Q: The target is bacterial small ribosomal subunit protein bS16: MLRIRLSRHGRKKDPHYRVVVAEKHKAREGRFVEIVGYYNPALKPVRLKLDLDRIEHWVKQGAQPSNTVRVLINKVRQST

The starting antibody Fv, numbered sequentially along each chain, is: VH: EVQLVESGGGLVKPGGSLKLSCAASGFLFRYYDMSWVRQSPEKRLEWVAEVDRKTGKKYYPDTLTGRFTISRDNAKNTLYLEMTSLRSEDTAMYYCASEKMGVEYWGQGTLVTVSA VL: DIVMTQSPSSLAVSVGEKVTMSCRSSQSVTEKIFGIIYLAWFQQKPGQSPKMLIYWATALESGVPDRFTGSGSGTDFTLTISSVQAEDLAVYYCKQDKSGNTFGGGTKLEIK

The two are predicted to dock like this:
Amino acid sequence: MLRIRLSRHGRKKDPHYRVVVAEKHKAREGRFVEIVGYYNPALKPVRLKLDLDRIEHWVKQGAQPSNTVRVLINKVRQST
Amino acid sequence: EVQLVESGGGLVKPGGSLKLSCAASGFLFRYYDMSWVRQSPEKRLEWVAEVDRKTGKKYYPDTLTGRFTISRDNAKNTLYLEMTSLRSEDTAMYYCASEKMGVEYWGQGTLVTVSA
Amino acid sequence: DIVMTQSPSSLAVSVGEKVTMSCRSSQSVTEKIFGIIYLAWFQQKPGQSPKMLIYWATALESGVPDRFTGSGSGTDFTLTISSVQAEDLAVYYCKQDKSGNTFGGGTKLEIK
Repeated sequence: MLRIRLSRHGRKKDPHYRVVVAEKHKAREGRFVEIVGYYNPALKPVRLKLDLDRIEHWVKQGAQPSNTVRVLINKVRQST
Repeated sequence: EVQLVESGGGLVKPGGSLKLSCAASGFLFRYYDMSWVRQSPEKRLEWVAEVDRKTGKKYYPDTLTGRFTISRDNAKNTLYLEMTSLRSEDTAMYYCASEKMGVEYWGQGTLVTVSA
Repeated sequence: DIVMTQSPSSLAVSVGEKVTMSCRSSQSVTEKIFGIIYLAWFQQKPGQSPKMLIYWATALESGVPDRFTGSGSGTDFTLTISSVQAEDLAVYYCKQDKSGNTFGGGTKLEIK
């Protein structure tokens, strides 16, 4: 099963994340099907960019967004 | 492993034409913006063309309008650059580049020399 | 067009020293709604193609050592190498891609 989740990229004190589509059981090893976004929550304003068209495609194919990713998707949709 | 391999460079006389190719592998080519960047003998970098992954819309710097044409073939995972009316100042290493979400990958380049 | 100006054009340092180099844009390269700064840093080692180090002003690309730091905002940007290593011998370029794509002239880093 594919998931759409955050993948940590950055230092411990400078966290930033890629939003990735990956296999549920293999997601922890950094292997992914596609990068569909970027998220840095430590900044003001929060740095956030999503490829909504690709996210919607993967959801239609059965990929499950994490709860955090669902919140980010809604945030981007409200701002566009 | 991401790979971008340029080819089609060579020696050409002023006024001539060349078509460059970039073979891509190791990523979902059709979902990346693709571009060509050149590096002069003086090591200056200049963007020369871009094609949008979603719309296929093509962008060029004003200085190159009408002489260069970018295109992509998603079925073959290949990017192209057609160059016409070549001038000596077009002598450069031409790099293929891909971009998604800020992250860029570059090829090794193909050398174009325009000389009488 | 957004003009990118890098300084210094070259410098030479010893292994272990801290290096700071500057990149200035003629206009802001920041998207305001989500704070994306369309500023990247590239490293080009002798005989190699440019390789991305940093994107969006501060984000480290995968595999880039922690000694590299990108900073700045607005029109003034800095690449810092906290403790230079011999393998850092390269030309460093900044690039903006908010409006078109424009590169700085590069900073050549030499190791004494």

A: All structures and binding effects here are computed estimates, untested by experiment.

Q: Heavy V103 in CDR-H3 grazes target R18. Is V103→G predicted to strengthen or weaken binding?

A: Weaken it, so the starting design remains the reference. The variant has no reliable pose. Glycine removes the side chain and may loosen the loop.

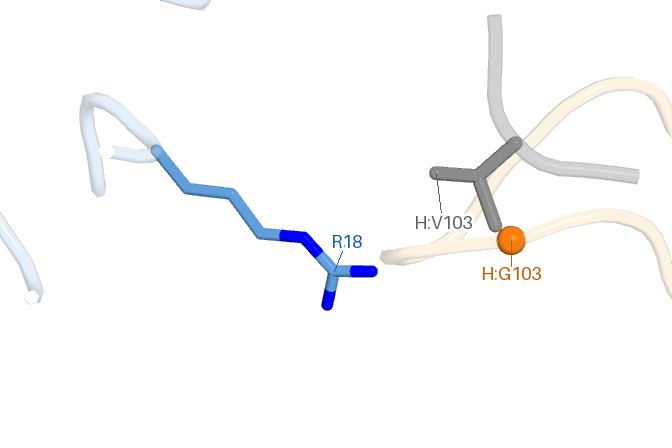
Heavy V103→G overlaid on the earlier pose near target R18, with the old side chain gray, the new residue orange and the target blue. These views use one predicted model apiece and draw its polar contacts as dashes; the text goes by what most predictions agree on, which may be fewer bonds.

Q: Heavy Y31 hydrogen-bonds and packs with target R54, while light F34 rests on target L48, V76 and S79. What do heavy Y31→W and light F34→L do together?

A: They weaken predicted binding and are dropped. The pose is uncertain. Losing either the hydroxyl or the phenyl ring could be responsible.

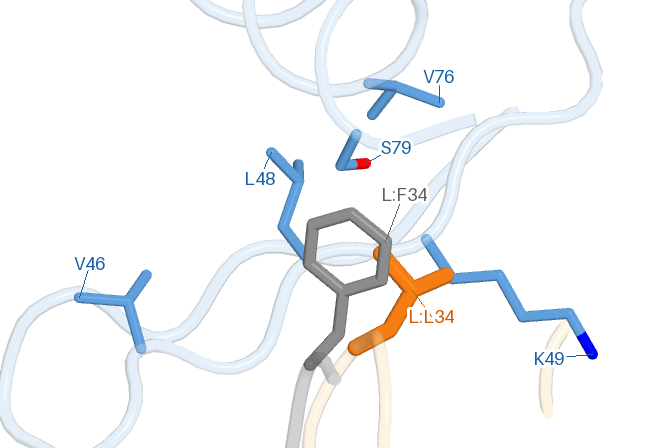
Light F34→L with target V46, L48, K49, V76 and S79.

Q: Light T30 and I33 in CDR-L1 make no lasting target contact. Would T30→S with I33→Y hurt the grip?

A: No, predicted binding holds steady, and the reference stays. The variant cannot be placed confidently, though neither old residue had much contact to lose.

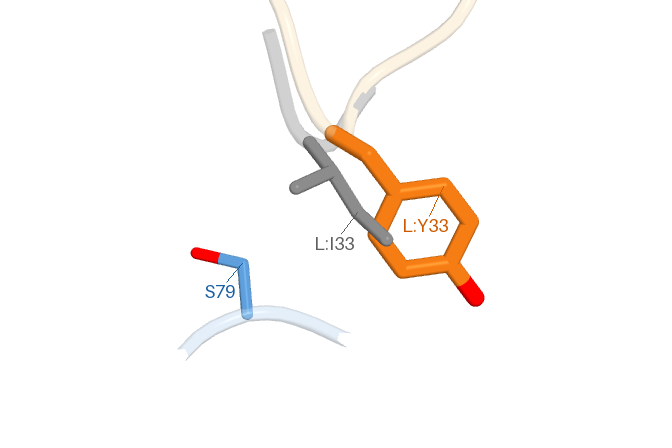
Light I33→Y near target S79.

Q: Light I36 in CDR-L1 packs against target R47. How does I36→M compare with the reference?

A: It probably outperforms it, and becomes the reference. Methionine reaches target Y38, R47, L48 and K49. Its flexible, unbranched chain seems to fit this strand surface better, outweighing the hydrogen bonds that light W56 and T58 lose to target R47.

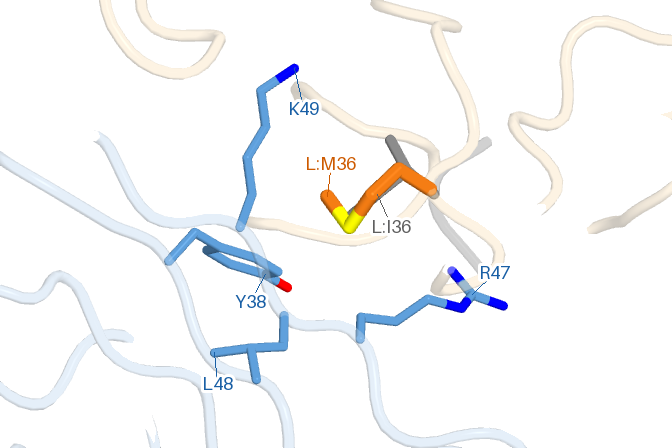
Light I36→M with target Y38, R47, L48 and K49.

Q: Heavy K100 in CDR-H3 forms salt bridges with target E34 and D51 and hydrogen-bonds to the target's I35 backbone. True or false: K100→H changes binding very little.

A: False; predicted binding deteriorates sharply, and lysine stays. No dependable pose emerges. A rigid, mostly neutral ring may fit poorly where slender lysine reaches between acids.

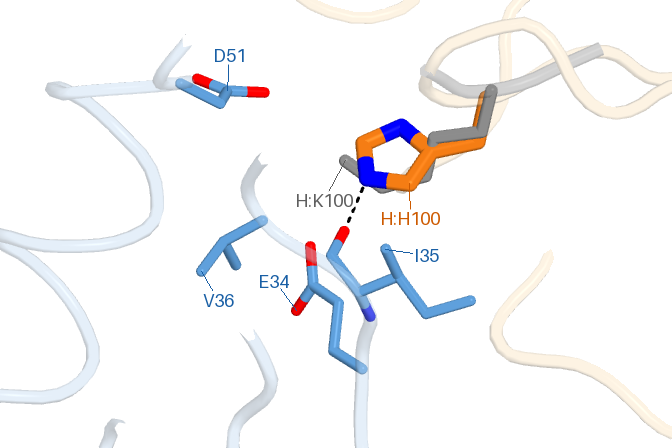
Heavy K100→H with target E34, I35, V36 and D51.

Q: Would heavy K100→W with light M36→I improve our hit? They replace that same lysine and the methionine lying across target Y38 and R47 through K49.

A: No, the prediction is a large setback with an unresolved pose, so both are discarded. Tryptophan may crowd the site while isoleucine undoes the earlier gain, but their shares can't be separated.

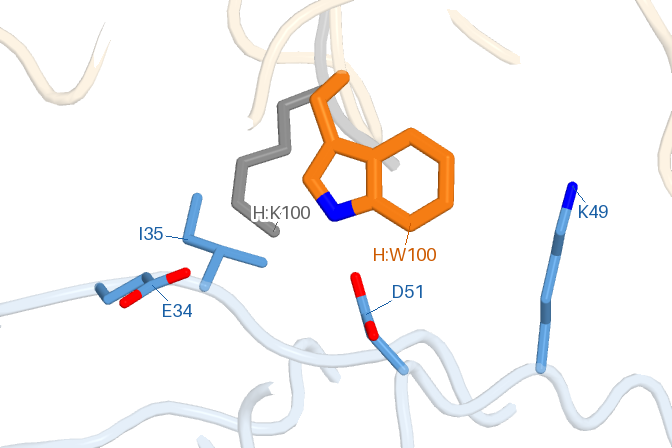
Heavy K100→W with target E34, I35, K49 and D51.

Q: Light L60 in CDR-L2 makes a backbone hydrogen bond to target H16. Is L60→P predicted to strengthen or weaken binding?

A: Strengthen it, and proline is carried forward. It packs against target G10, R11 and H16. Light Y55 now hydrogen-bonds to target H16, light F34 reaches target K75, and the framework's hydrogen bonds to target R11 rearrange. Proline cannot donate a backbone hydrogen bond, but may stiffen the loop in a useful shape.

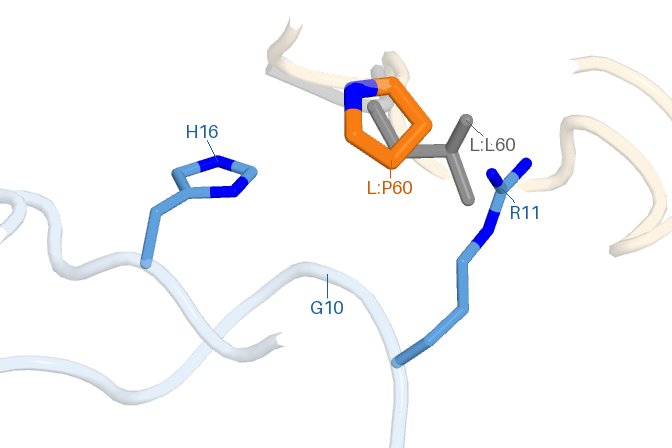
Light L60→P with target G10, R11 and H16.

Q: Heavy L28 in CDR-H1 lies against target V33 and E34. Does L28→F weaken or strengthen binding?

A: Neither; the prediction is steady, and leucine stays. Phenylalanine touches only target V33, so extra bulk apparently buys nothing.

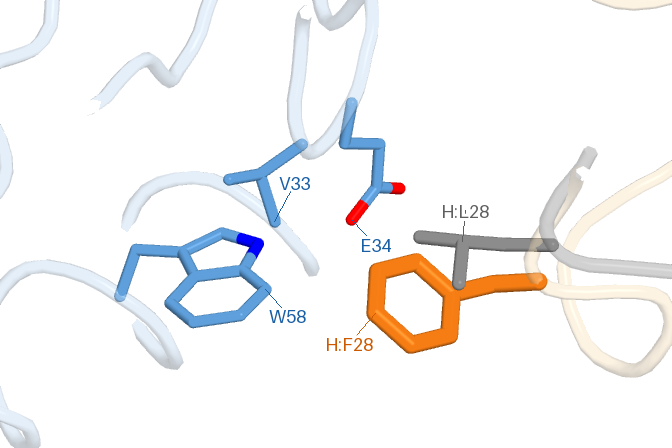
Heavy L28→F with target V33, E34 and W58.

Q: Heavy K100 still engages target E34, D51 and the I35 backbone. Would K100→R hurt the grip?

A: Yes, predicted binding falls steeply, and the mutation is dropped. The model finds no convincing placement. Arginine keeps the charge, so its broad guanidinium group may be the problem.

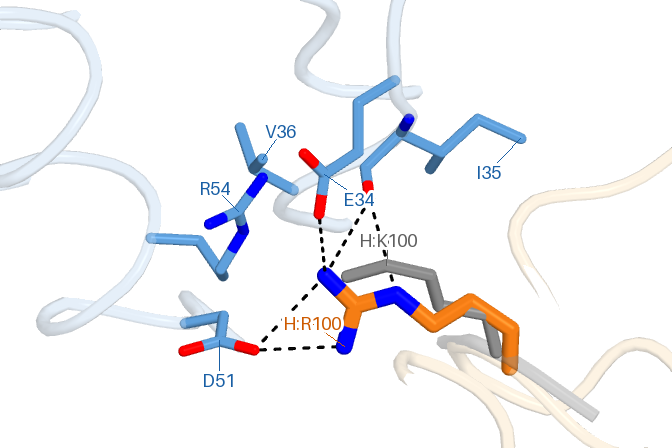
Heavy K100→R with target E34, I35, V36, D51 and R54.

Q: Light Y38 in CDR-L1 hydrogen-bonds to target K49. How does Y38→I compare with the reference?

A: It probably underperforms by a wide margin, so tyrosine stays. Isoleucine makes no stable contact, and light F34 slips from target L48, K75 and V76 toward K49. The tyrosine likely both holds the lysine and helps position its own loop.

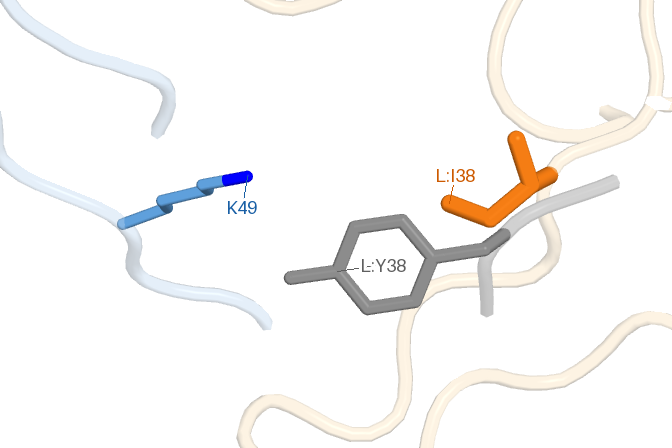
Light Y38→I near target K49.

Q: Light F34 nestles among target L48, K75, V76 and S79. True or false: F34→Y changes binding very little.

A: False; modelled binding deteriorates greatly, and phenylalanine stays. Tyrosine merely brushes target R47, and light Y55 loses its hydrogen bond to target H16. The largely nonpolar niche between strand and helix seems unable to accommodate a hydroxyl.

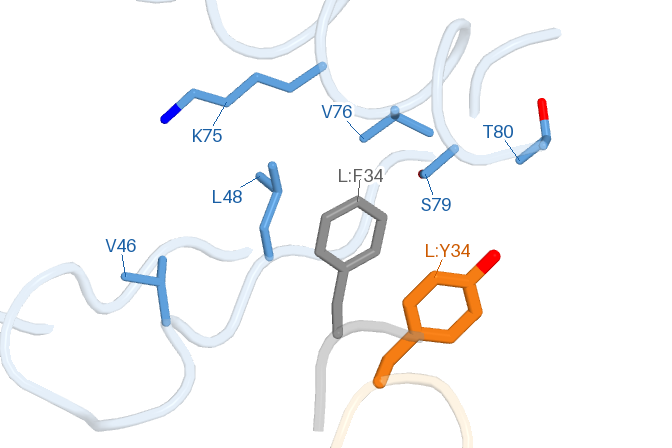
Light F34→Y with target V46, L48, K75, V76, S79 and T80.

Q: Heavy R53 in CDR-H2 forms salt bridges with target D51 and D53; heavy E99 in CDR-H3 has no regular target contact. Would R53→Y with E99→K improve our hit?

A: Yes, a predicted improvement, and both enter the reference. Tyrosine hydrogen-bonds to target D51 and packs on target R54, where arginine would face a like charge. Heavy K99 remains out of contact, and heavy K100 loses its bond to the target backbone. Either mutation could supply the gain.

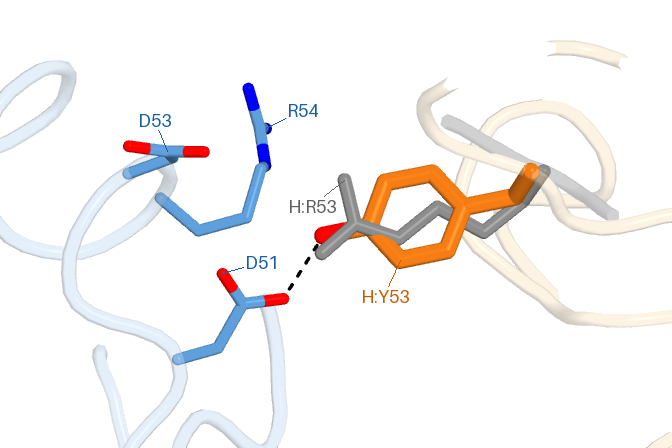
Heavy R53→Y with target D51, D53 and R54.

Q: In this reference, light Y38 still hydrogen-bonds to target K49. Is Y38→I predicted to strengthen or weaken binding here?

A: Weaken it, so it is rejected again. Isoleucine stays out of contact, light F34 leaves target L48 and K75, and heavy K54 loses its salt bridge to target D53. The repeated shift supports a positioning role for tyrosine.

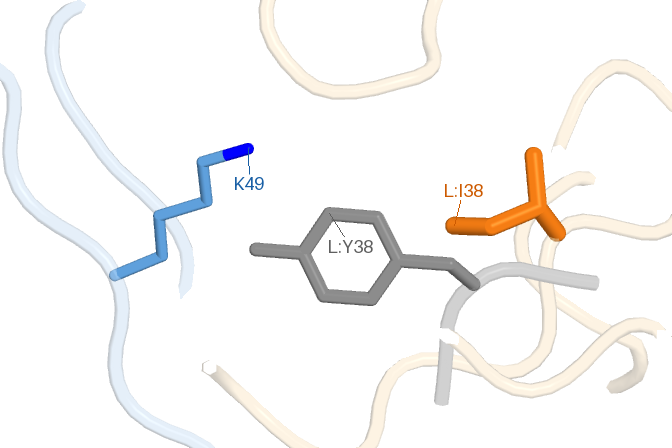
Light Y38→I in the updated background, near target K49.

Q: Heavy K100 now packs on target E34 and I35, with a salt bridge to E34; light I33 skims target S79. Do heavy K100→N and light I33→S weaken or strengthen binding?

A: They strengthen predicted binding, and both are kept. Asparagine hydrogen-bonds to the target's I35 backbone, while serine makes no persistent contact. Heavy Y31 moves from target R54 onto V33, E34 and W58, and heavy Y53 releases target D51. A compact amide may suit the strand edge, making charge dispensable in this background, though neither mutation is isolated.

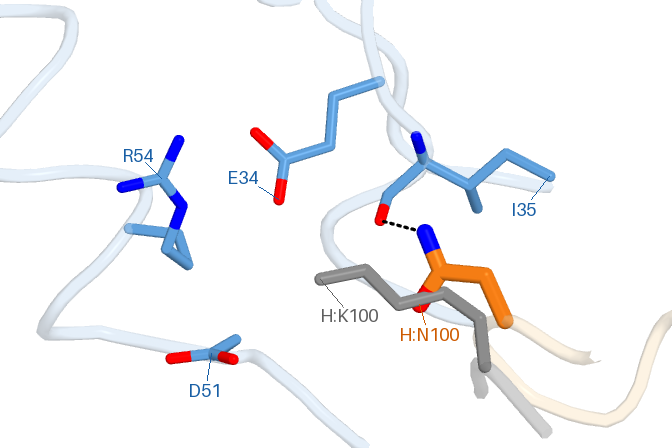
Heavy K100→N with target E34, I35, D51 and R54.

Q: Would heavy Y31→R with heavy N100→H hurt the grip? The tyrosine covers target V33, E34 and W58, and the asparagine bonds to the target's I35 backbone.

A: Yes, binding is expected to weaken, and the reference stands. Histidine preserves the backbone bond, but arginine leaves the tyrosine's patch and lies against positively charged target R54. Heavy Y53 also loses target E34. Repulsion is plausible, though histidine may contribute.

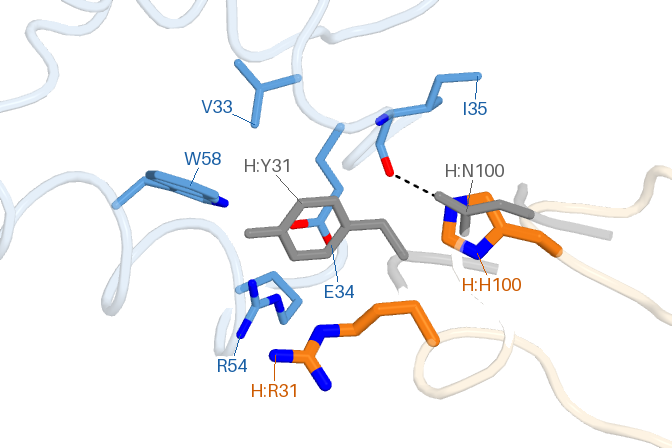
Heavy Y31→R and N100→H with target V33, E34, I35, R54 and W58.

Q: Heavy L28 touches target V33, while heavy E104 in CDR-H3 has no steady partner on the target. How does L28→F with E104→D compare with the reference?

A: It probably underperforms, and neither is kept. Phenylalanine adds packing on target F32, and aspartate stays out of contact. The contacts don't explain the decline.

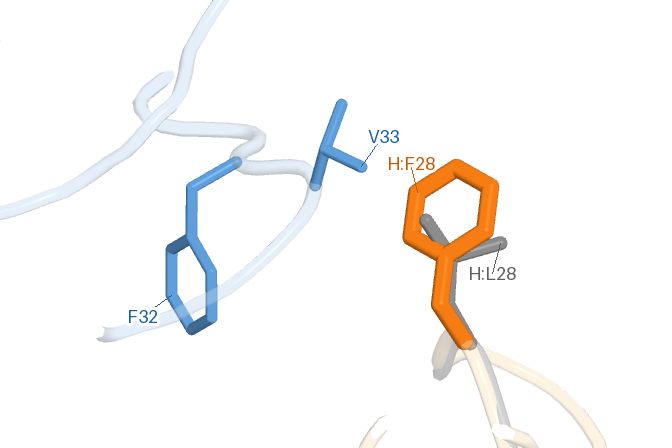
Heavy L28→F with target F32 and V33.

Q: True or false: heavy E104→D alone, shortening that noncontacting glutamate, changes binding very little.

A: False; predicted binding deteriorates, and glutamate stays. Aspartate still touches nothing on the target, but heavy M101 loses its packing on target D51. The shorter side chain may subtly reshape CDR-H3, which could also explain the previous round.

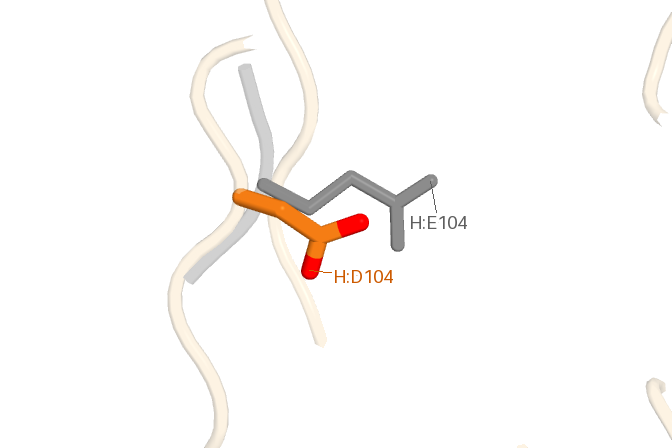
Heavy E104→D, with no target residue close enough to draw.

Q: Which design comes out best?

A: The one carrying heavy R53→Y, E99→K and K100→N with light I33→S, I36→M and L60→P. It is predicted to bind far better than the start, with a confidently modelled interface.

Its sequence is: VH: EVQLVESGGGLVKPGGSLKLSCAASGFLFRYYDMSWVRQSPEKRLEWVAEVDYKTGKKYYPDTLTGRFTISRDNAKNTLYLEMTSLRSEDTAMYYCASKNMGVEYWGQGTLVTVSA VL: DIVMTQSPSSLAVSVGEKVTMSCRSSQSVTEKSFGMIYLAWFQQKPGQSPKMLIYWATAPESGVPDRFTGSGSGTDFTLTISSVQAEDLAVYYCKQDKSGNTFGGGTKLEIK

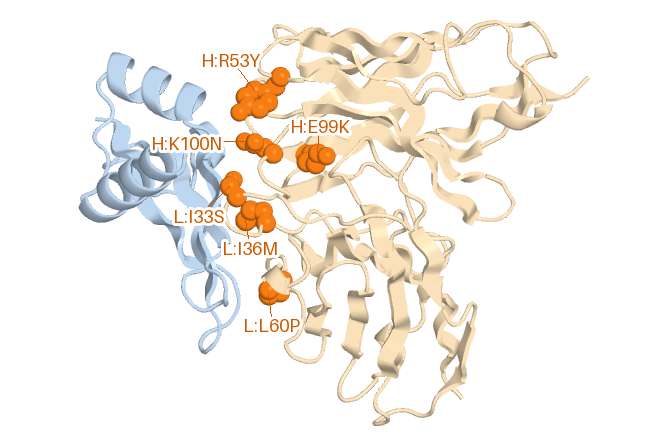
The final complex, with the target pale blue, the binder pale orange and changed side chains as orange spheres.

Q: What does this target want from a binder?

A: The predictions favor close-fitting packing across its strands. In the light chain, that means phenylalanine at 34 against target L48 and V76, flexible methionine at 36, and tyrosine at 38 bonding to target K49. Proline at light 60 suits the target's R11 loop, while light E31, E61 and D66 pair with target K49, R18 and R11, respectively.

In the heavy chain, they favor tyrosines at 31 and 53 around target E34, and a compact hydrogen-bonding residue at 100 for the target's I35 backbone, although these preferences rest on paired mutations. Heavy M101 and V103 add nonpolar packing around target I35.

They disfavor bulky side chains at heavy 100, a hydroxyl at light 34, isoleucine at light 38, glycine at heavy 103, aspartate at heavy 104 and, less certainly, arginine at heavy 31 beside target R54.